The target is a bacterial toxin 43 domain-containing protein from Pseudomonadota.

Target sequence: MNAGTSSTKALENFSPKRGSVEYIFDPNTSTLIVGNGRWTHSPLAASIKADTGSVVGGMFSRGSNGAMSTNEASGHFWRNWTPEVRQQFNQMMRSRGFDHLHHEGM

Starting minibinder: QSLNPDVYLRNSKGTHNEFIFRDKDDGSALIIFFEPDDKGDILDFLDSLDVPEDDDDDEELKELREFLKEAKKEAKELIKEYEKQ

A model of the two together, with the target as the first chain:
Amino acid sequence: MNAGTSSTKALENFSPKRGSVEYIFDPNTSTLIVGNGRWTHSPLAASIKADTGSVVGGMFSRGSNGAMSTNEASGHFWRNWTPEVRQQFNQMMRSRGFDHLHHEGM
Amino acid sequence: QSLNPDVYLRNSKGTHNEFIFRDKDDGSALIIFFEPDDKGDILDFLDSLDVPEDDDDDEELKELREFLKEAKKEAKELIKEYEKQ
Repeated sequence: MNAGTSSTKALENFSPKRGSVEYIFDPNTSTLIVGNGRWTHSPLAASIKADTGSVVGGMFSRGSNGAMSTNEASGHFWRNWTPEVRQQFNQMMRSRGFDHLHHEGM
Repeated sequence: QSLNPDVYLRNSKGTHNEFIFRDKDDGSALIIFFEPDDKGDILDFLDSLDVPEDDDDDEELKELREFLKEAKKEAKELIKEYEKQ
């Protein structure tokens, strides 16, 4: 049953080697990419053909207590965050079981 | 060396589809969540997932393109195996 392994388990156990990694969220499609530390926000957004005028992003990290954290630190996309997009992002993450996520808005 | 992804596909909690493209070498993951689409299917989403070649591409874009190329290949093989069963 390799195809069907829980995605929440993979992200739940994910600990970035570089302290934090880039992520991209496209509110138009509710598509989320959490990177592996090798790629920055623009390439990740390009890979899903996200509209640069609406796509958001930031950094994902995991604290020493296991808590997952995101922020809105993206040089290209920080201005695209709105309260509505923030709410959509938080709701999407909760629906996937990430109840311990701390999201820091800017 | 980081071009050897593990691929997982599932509908997480019955409301979202997702791919998990794990880097086998360091365990990091590129995780893609997307909404169901009544017009599309998983293969259509995979075809849309692409970084087009450009003469001006830097090394970062080239790396991502190659990673996605391998991840999409593995994902398509997984789907073909499912359809045979």

All structures and binding effects described here are computed, and none has been measured.

The first mutant is R10E+E60F. In the starting design, our template, R10 on the binder's first strand lies against target S6 and S7, while E60 on its second helix hydrogen-bonds to target W39 and T40 and touches P43. The mutant ranks lower and has no reliable docked structure. Phenylalanine cannot make glutamate's side-chain hydrogen bonds, but the charge reversal at position 10 could also be responsible.

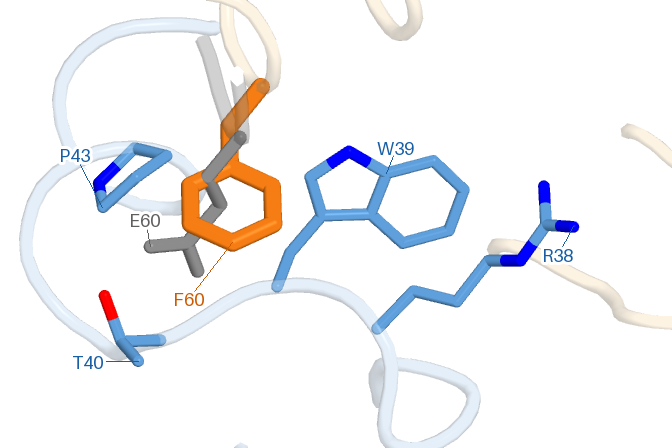
E60F beside target R38, W39, T40 and P43, with the old side chain in gray, the new one in orange and the target's residues in blue. These views use one predicted model apiece and draw its polar contacts as dashes; a bond that most other predictions lack is treated as absent in the text.

E63Q+Y82F alters the second helix, where E63 grazes target R38 and W39 and Y82 has no lasting contact. It comes out behind in the prediction, and its placement on the target is uncertain. Removing a negative charge near target R38 may matter, though such marginal contacts explain little.

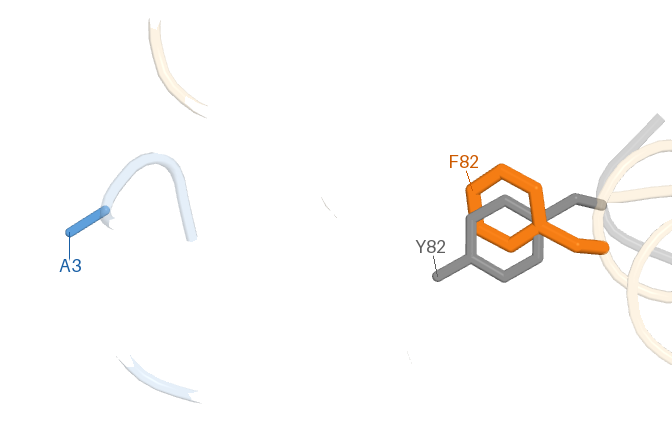
Y82F, shown with target A3.

F33H sits on the binder's third strand, which pairs with a target strand. F33 makes a backbone hydrogen bond to target L32 and packs against L32, R96 and F98. The rank hardly moves. Histidine keeps the strand pairing and the packing on R96 and F98, and adds a hydrogen bond to R96 involving the backbone, so the site seems to tolerate a more polar ring.

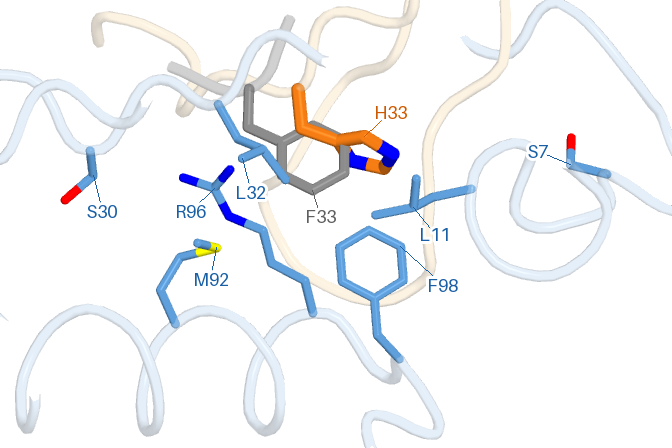
F33H among target S7, L11, S30, L32, M92, R96 and F98.

S48K replaces a serine on the binder's first helix that only brushes target S47 and K49. This mutation is predicted to strengthen binding, and the mutant becomes the template. The lysine itself makes no firmer contact, but binder L49 now packs against target S47, and binder L30 against target G35. The benefit may come indirectly, through a small change in how the binder sits.

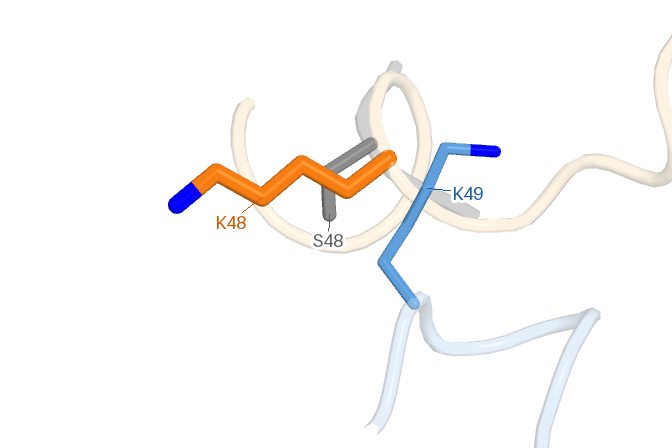
S48K next to target K49.

L78A shortens a side chain on the second helix that has no persistent target contact in this template. Predicted binding is essentially unchanged, so the template stays. Alanine just reaches target M1, while binder R10 loses its packing on target S7 and binder E63 on target W39. The leucine's bulk appears dispensable here.

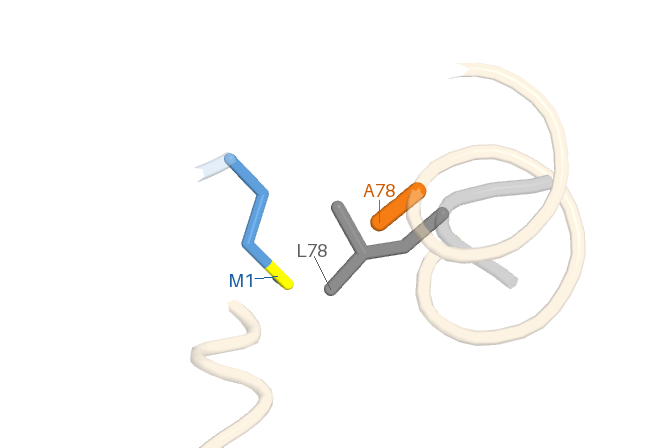
L78A near target M1.

A29G+F33D changes both ends of the third strand. A29, in the loop leading into it, lightly touches target F14, V34, G35 and N36; F33 pairs with target L32 and packs against L11, L32, R96 and F98. The mutant ranks far higher and takes over as the template. G29 forms a backbone hydrogen bond with target N36, and D33 keeps its pairing while forming a salt bridge with target R96. Binder R10 also gains a salt bridge to target E12, although binder D23 loses one to target R38. Glycine plausibly lets the pairing extend, and aspartate complements the arginine, but their contributions cannot be separated.

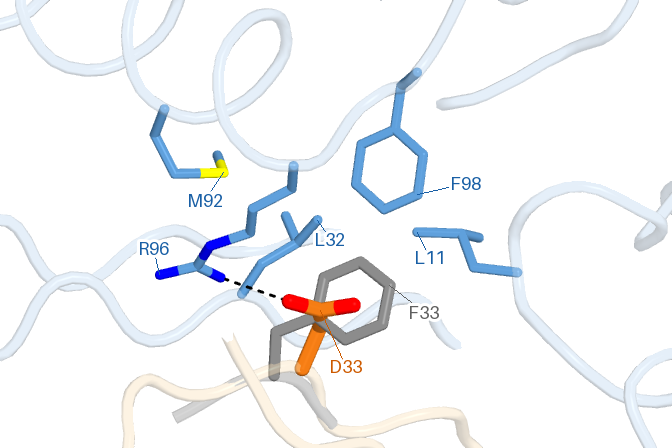
F33D with target L11, L32, M92, R96 and F98.

In Y8H+I31M, the first-strand tyrosine being replaced rests on target K9, and the third-strand isoleucine packs against target L11 and F14 while pairing with V34. The pair is predicted to weaken binding. Methionine preserves those contacts and adds packing on V34, but histidine makes no lasting contact, and the salt bridge from binder R10 to target E12 disappears. The first strand may have lost its grip, or flexible methionine may support the pairing less well than branched isoleucine.

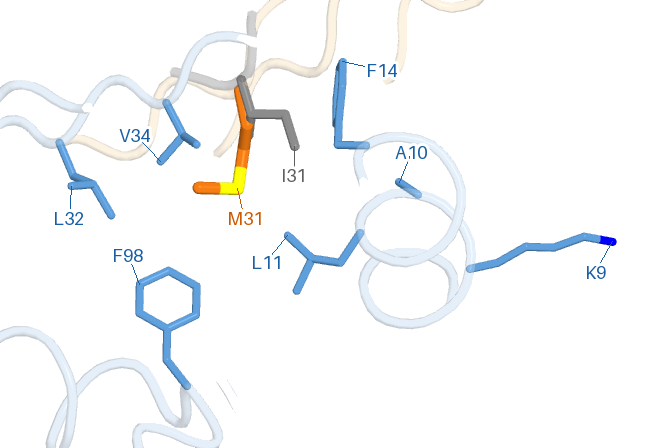
I31M among target K9, A10, L11, F14, L32, V34 and F98.

D50T+E74W changes a loop residue whose backbone bonds to target S47 and a second-helix residue that touches target M1. The result is level with the template, which is retained. Both contacts survive. A backbone bond can be made with many side chains, and tryptophan apparently finds little extra to hold at the target's N-terminus.

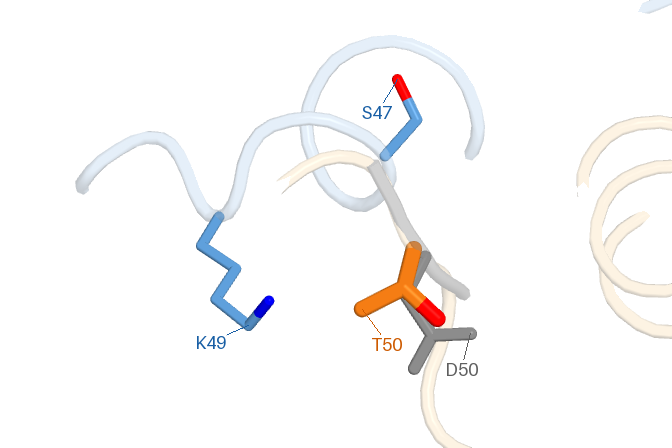
D50T beside target S47 and K49.

E77K reverses a charge on the second helix, at a position with no regular target contact. The prediction shows no real difference, and the mutation is not kept. Lysine merely skims target M1, so this position is probably too peripheral for its charge to count.

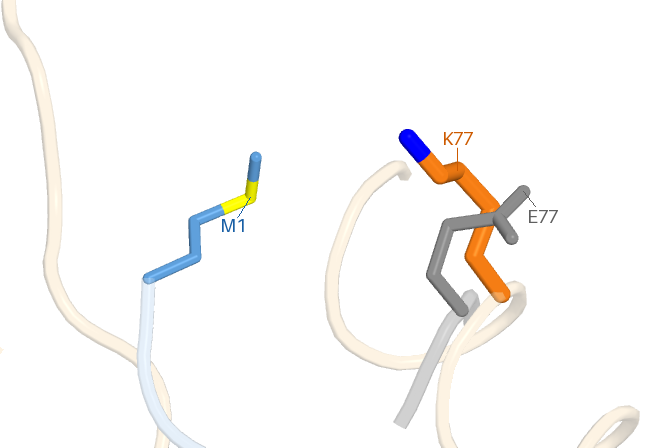
E77K near target M1.

P5W+Y8N+E63M combines two first-strand mutations with one on the second helix. P5 has no stable contact, Y8 packs against target K9, and E63 now forms a salt bridge with target R38. This mutant falls behind the template in the prediction. Neither W5 nor N8 engages the target, and M63 touches R38 without being able to pair with its charge. Losing either the tyrosine packing or the salt bridge could account for the drop.

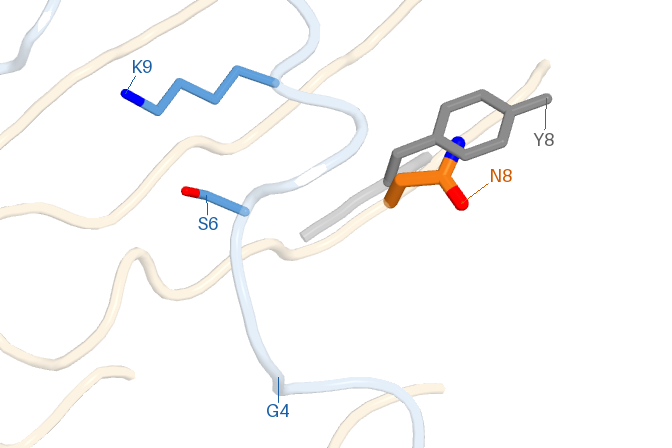
Y8N with target G4, S6 and K9.

E18Y is on the second strand, where the glutamate packs against target A10 and L11 and hydrogen-bonds to the backbone of L11. It ranks lower. Of those contacts, tyrosine keeps only A10, and binder Y8 and R10 lose their hold on target K9, A10 and E12. The ring probably cannot reproduce the hydrogen bond and crowds the neighboring strand.

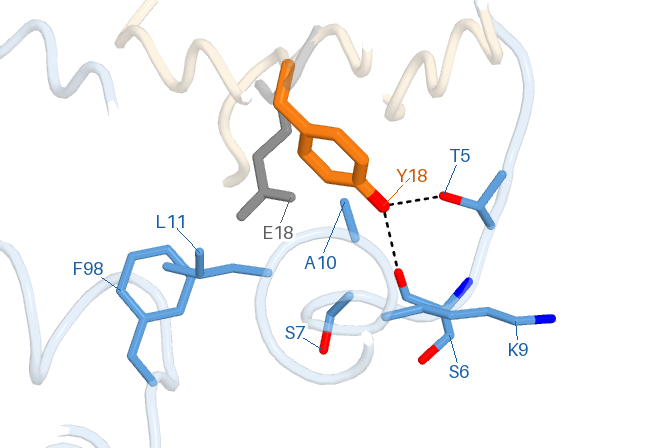
E18Y among target T5, S6, S7, K9, A10, L11 and F98.

H16G+D33R+Y82L changes both H16, which lies against target R96 from the second strand, and D33, which forms the salt bridge with it. Y82 only grazes target T5. Predicted binding is much weaker. R33 still pairs with target L32 and packs on L32 and F98, but neither it nor G16 engages R96, while L82 remains marginal. Placing one arginine near another is a likely cost, and glycine may also loosen the strand.

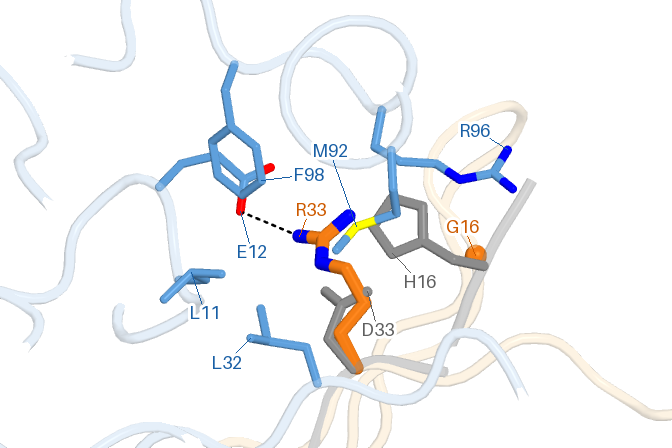
D33R and H16G with target L11, E12, L32, M92, R96 and F98.

Q1E+H16E puts acids at the binder's N-terminus, where Q1 touches target R38, and in place of the histidine against target R96. The mutant comes out behind in the prediction. Neither glutamate holds on to its arginine, and binder contacts with target K9 and E12 are lost. An opposite charge nearby seems insufficient without the geometry to form a pair.

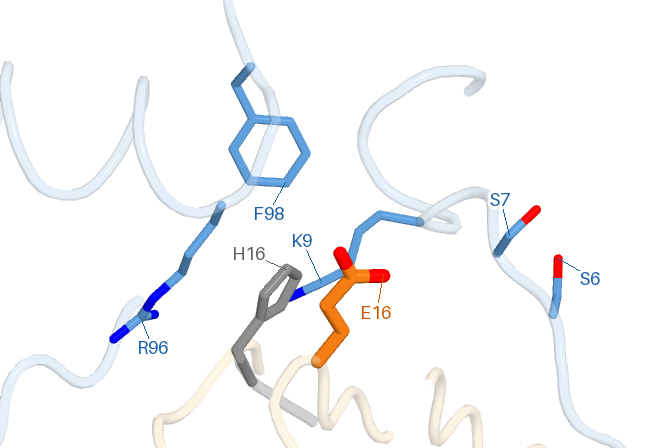
H16E with target S6, S7, K9, R96 and F98.

G29P+K48N alters two residues that make hydrogen bonds involving the backbone, G29 with target N36 and K48 with target K49. It ranks about the same, leaving the template in place. Proline, which has no amide hydrogen, loses the N36 bond but packs against target F14, and asparagine keeps the K49 bond. The new packing may compensate, and neither glycine nor lysine looks indispensable.

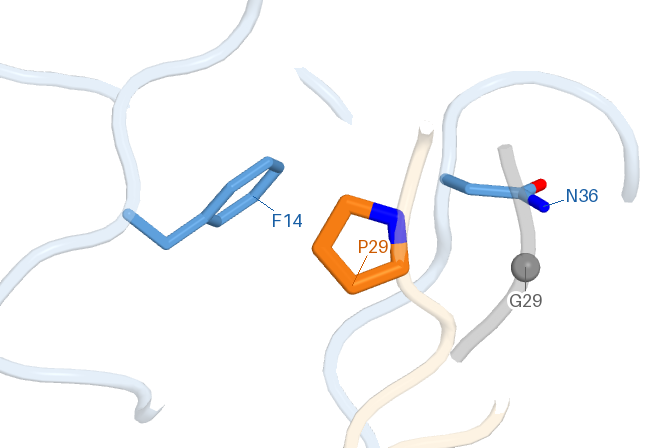
G29P with target F14 and N36, the old binder laid onto the new pose.

E18D+L64Q shortens the glutamate that bonds to the backbone of target L11 and replaces a second-helix leucine packed against target W39 and P43. The mutant ranks far lower, and no convincing complex emerges. Aspartate may fall short of its partner, and polar glutamine should suit the tryptophan and proline surface poorly; either or both could be at fault.

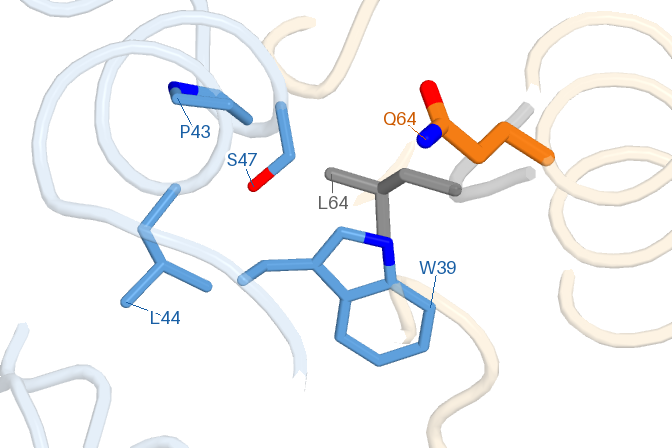
L64Q with target W39, P43, L44 and S47, the mutant laid onto the earlier design's pose.

K48V+L78F replaces the lysine bonded to target K49 and a leucine that, in this template, rests on target A3. There is no appreciable change in rank, and neither mutation is carried forward. Valine keeps the backbone-mediated bond and adds packing on target I48, while phenylalanine hardly reaches A3. Again, position 48 does not seem to need a positive charge.

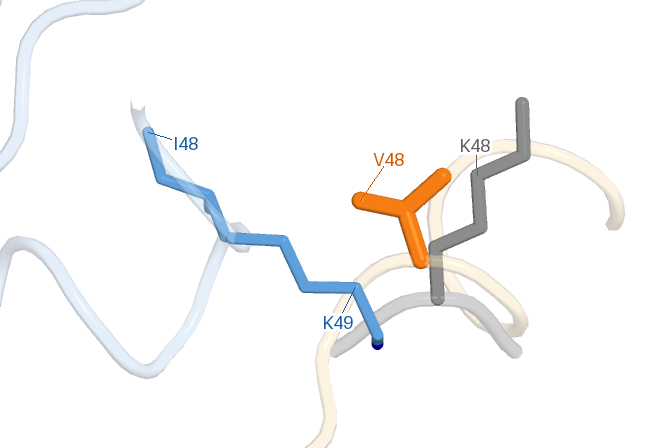
K48V beside target I48 and K49.

N11L+K48N+D50G involves N11, a first-strand residue with no consistent contact, along with K48 and D50, which bond through backbone to target K49 and S47 respectively. It is predicted to strengthen binding greatly and becomes the template. Binder L11 makes a backbone hydrogen bond with target G4, and N48 keeps the K49 bond. G50 bonds to both target S47 and K49, and binder P52 packs against K49. Leucine may favor strand geometry and glycine may let the loop settle closer. K48N was part of a neutral pair earlier, which hints at the other mutations without isolating either.

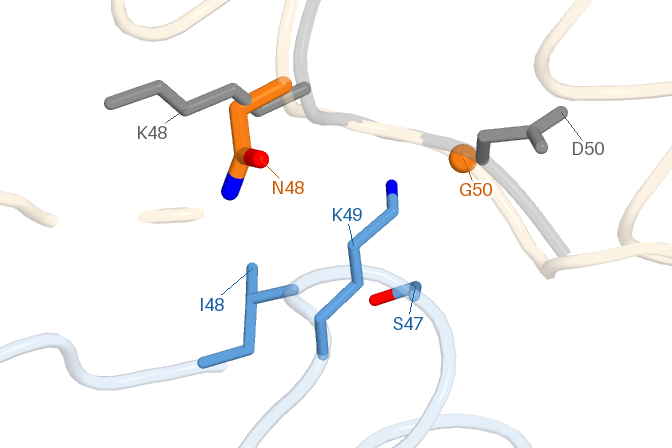
D50G and K48N with target S47, I48 and K49.

This is the best design overall. It carries N11L, A29G, F33D, S48N and D50G relative to the start, ranks far higher, and has a confidently predicted interface.

Final sequence: QSLNPDVYLRLSKGTHNEFIFRDKDDGSGLIIDFEPDDKGDILDFLDNLGVPEDDDDDEELKELREFLKEAKKEAKELIKEYEKQ

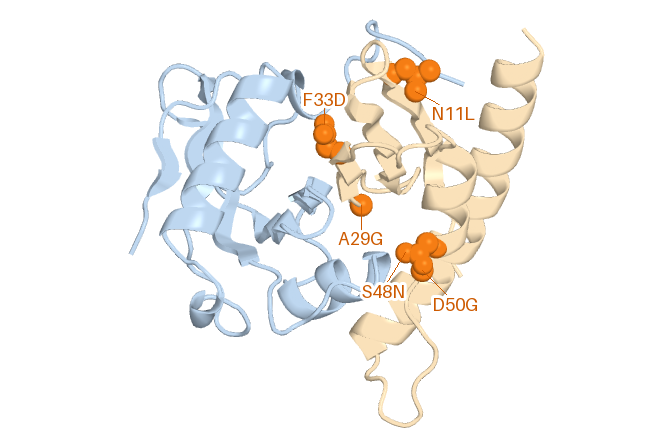
The final complex, with the target in pale blue, the binder in pale orange and the side chains that differ from the start as orange spheres.

The predictions favor a binder that pairs its backbone with target L32, V34 and N36, with hydrophobic I31 against target L11 and F14. Target R96 appears best served by aspartate at binder position 33 and histidine at 16. Along the target's N-terminal stretch, the favored binder has tyrosine at 8 against K9, arginine at 10 for E12, a backbone bond from 11 to G4, and glutamate at 18 to reach the L11 backbone. Around target R38, W39, T40 and P43, it keeps glutamates at 60 and 63 and a hydrophobic leucine at 64. Target S47 and K49 are held largely through backbone bonds, with glycine at binder 50 and several side chains tolerated at 48.

The predictions argue against a bulky ring at binder 18 and, less certainly because the mutations came in groups, against arginine at 33, a polar residue at 64, and giving up Y8, H16 or the acids at 60 and 63. Changes at binder 74, 77 and 78, near the target's N-terminus, offer little predicted gain.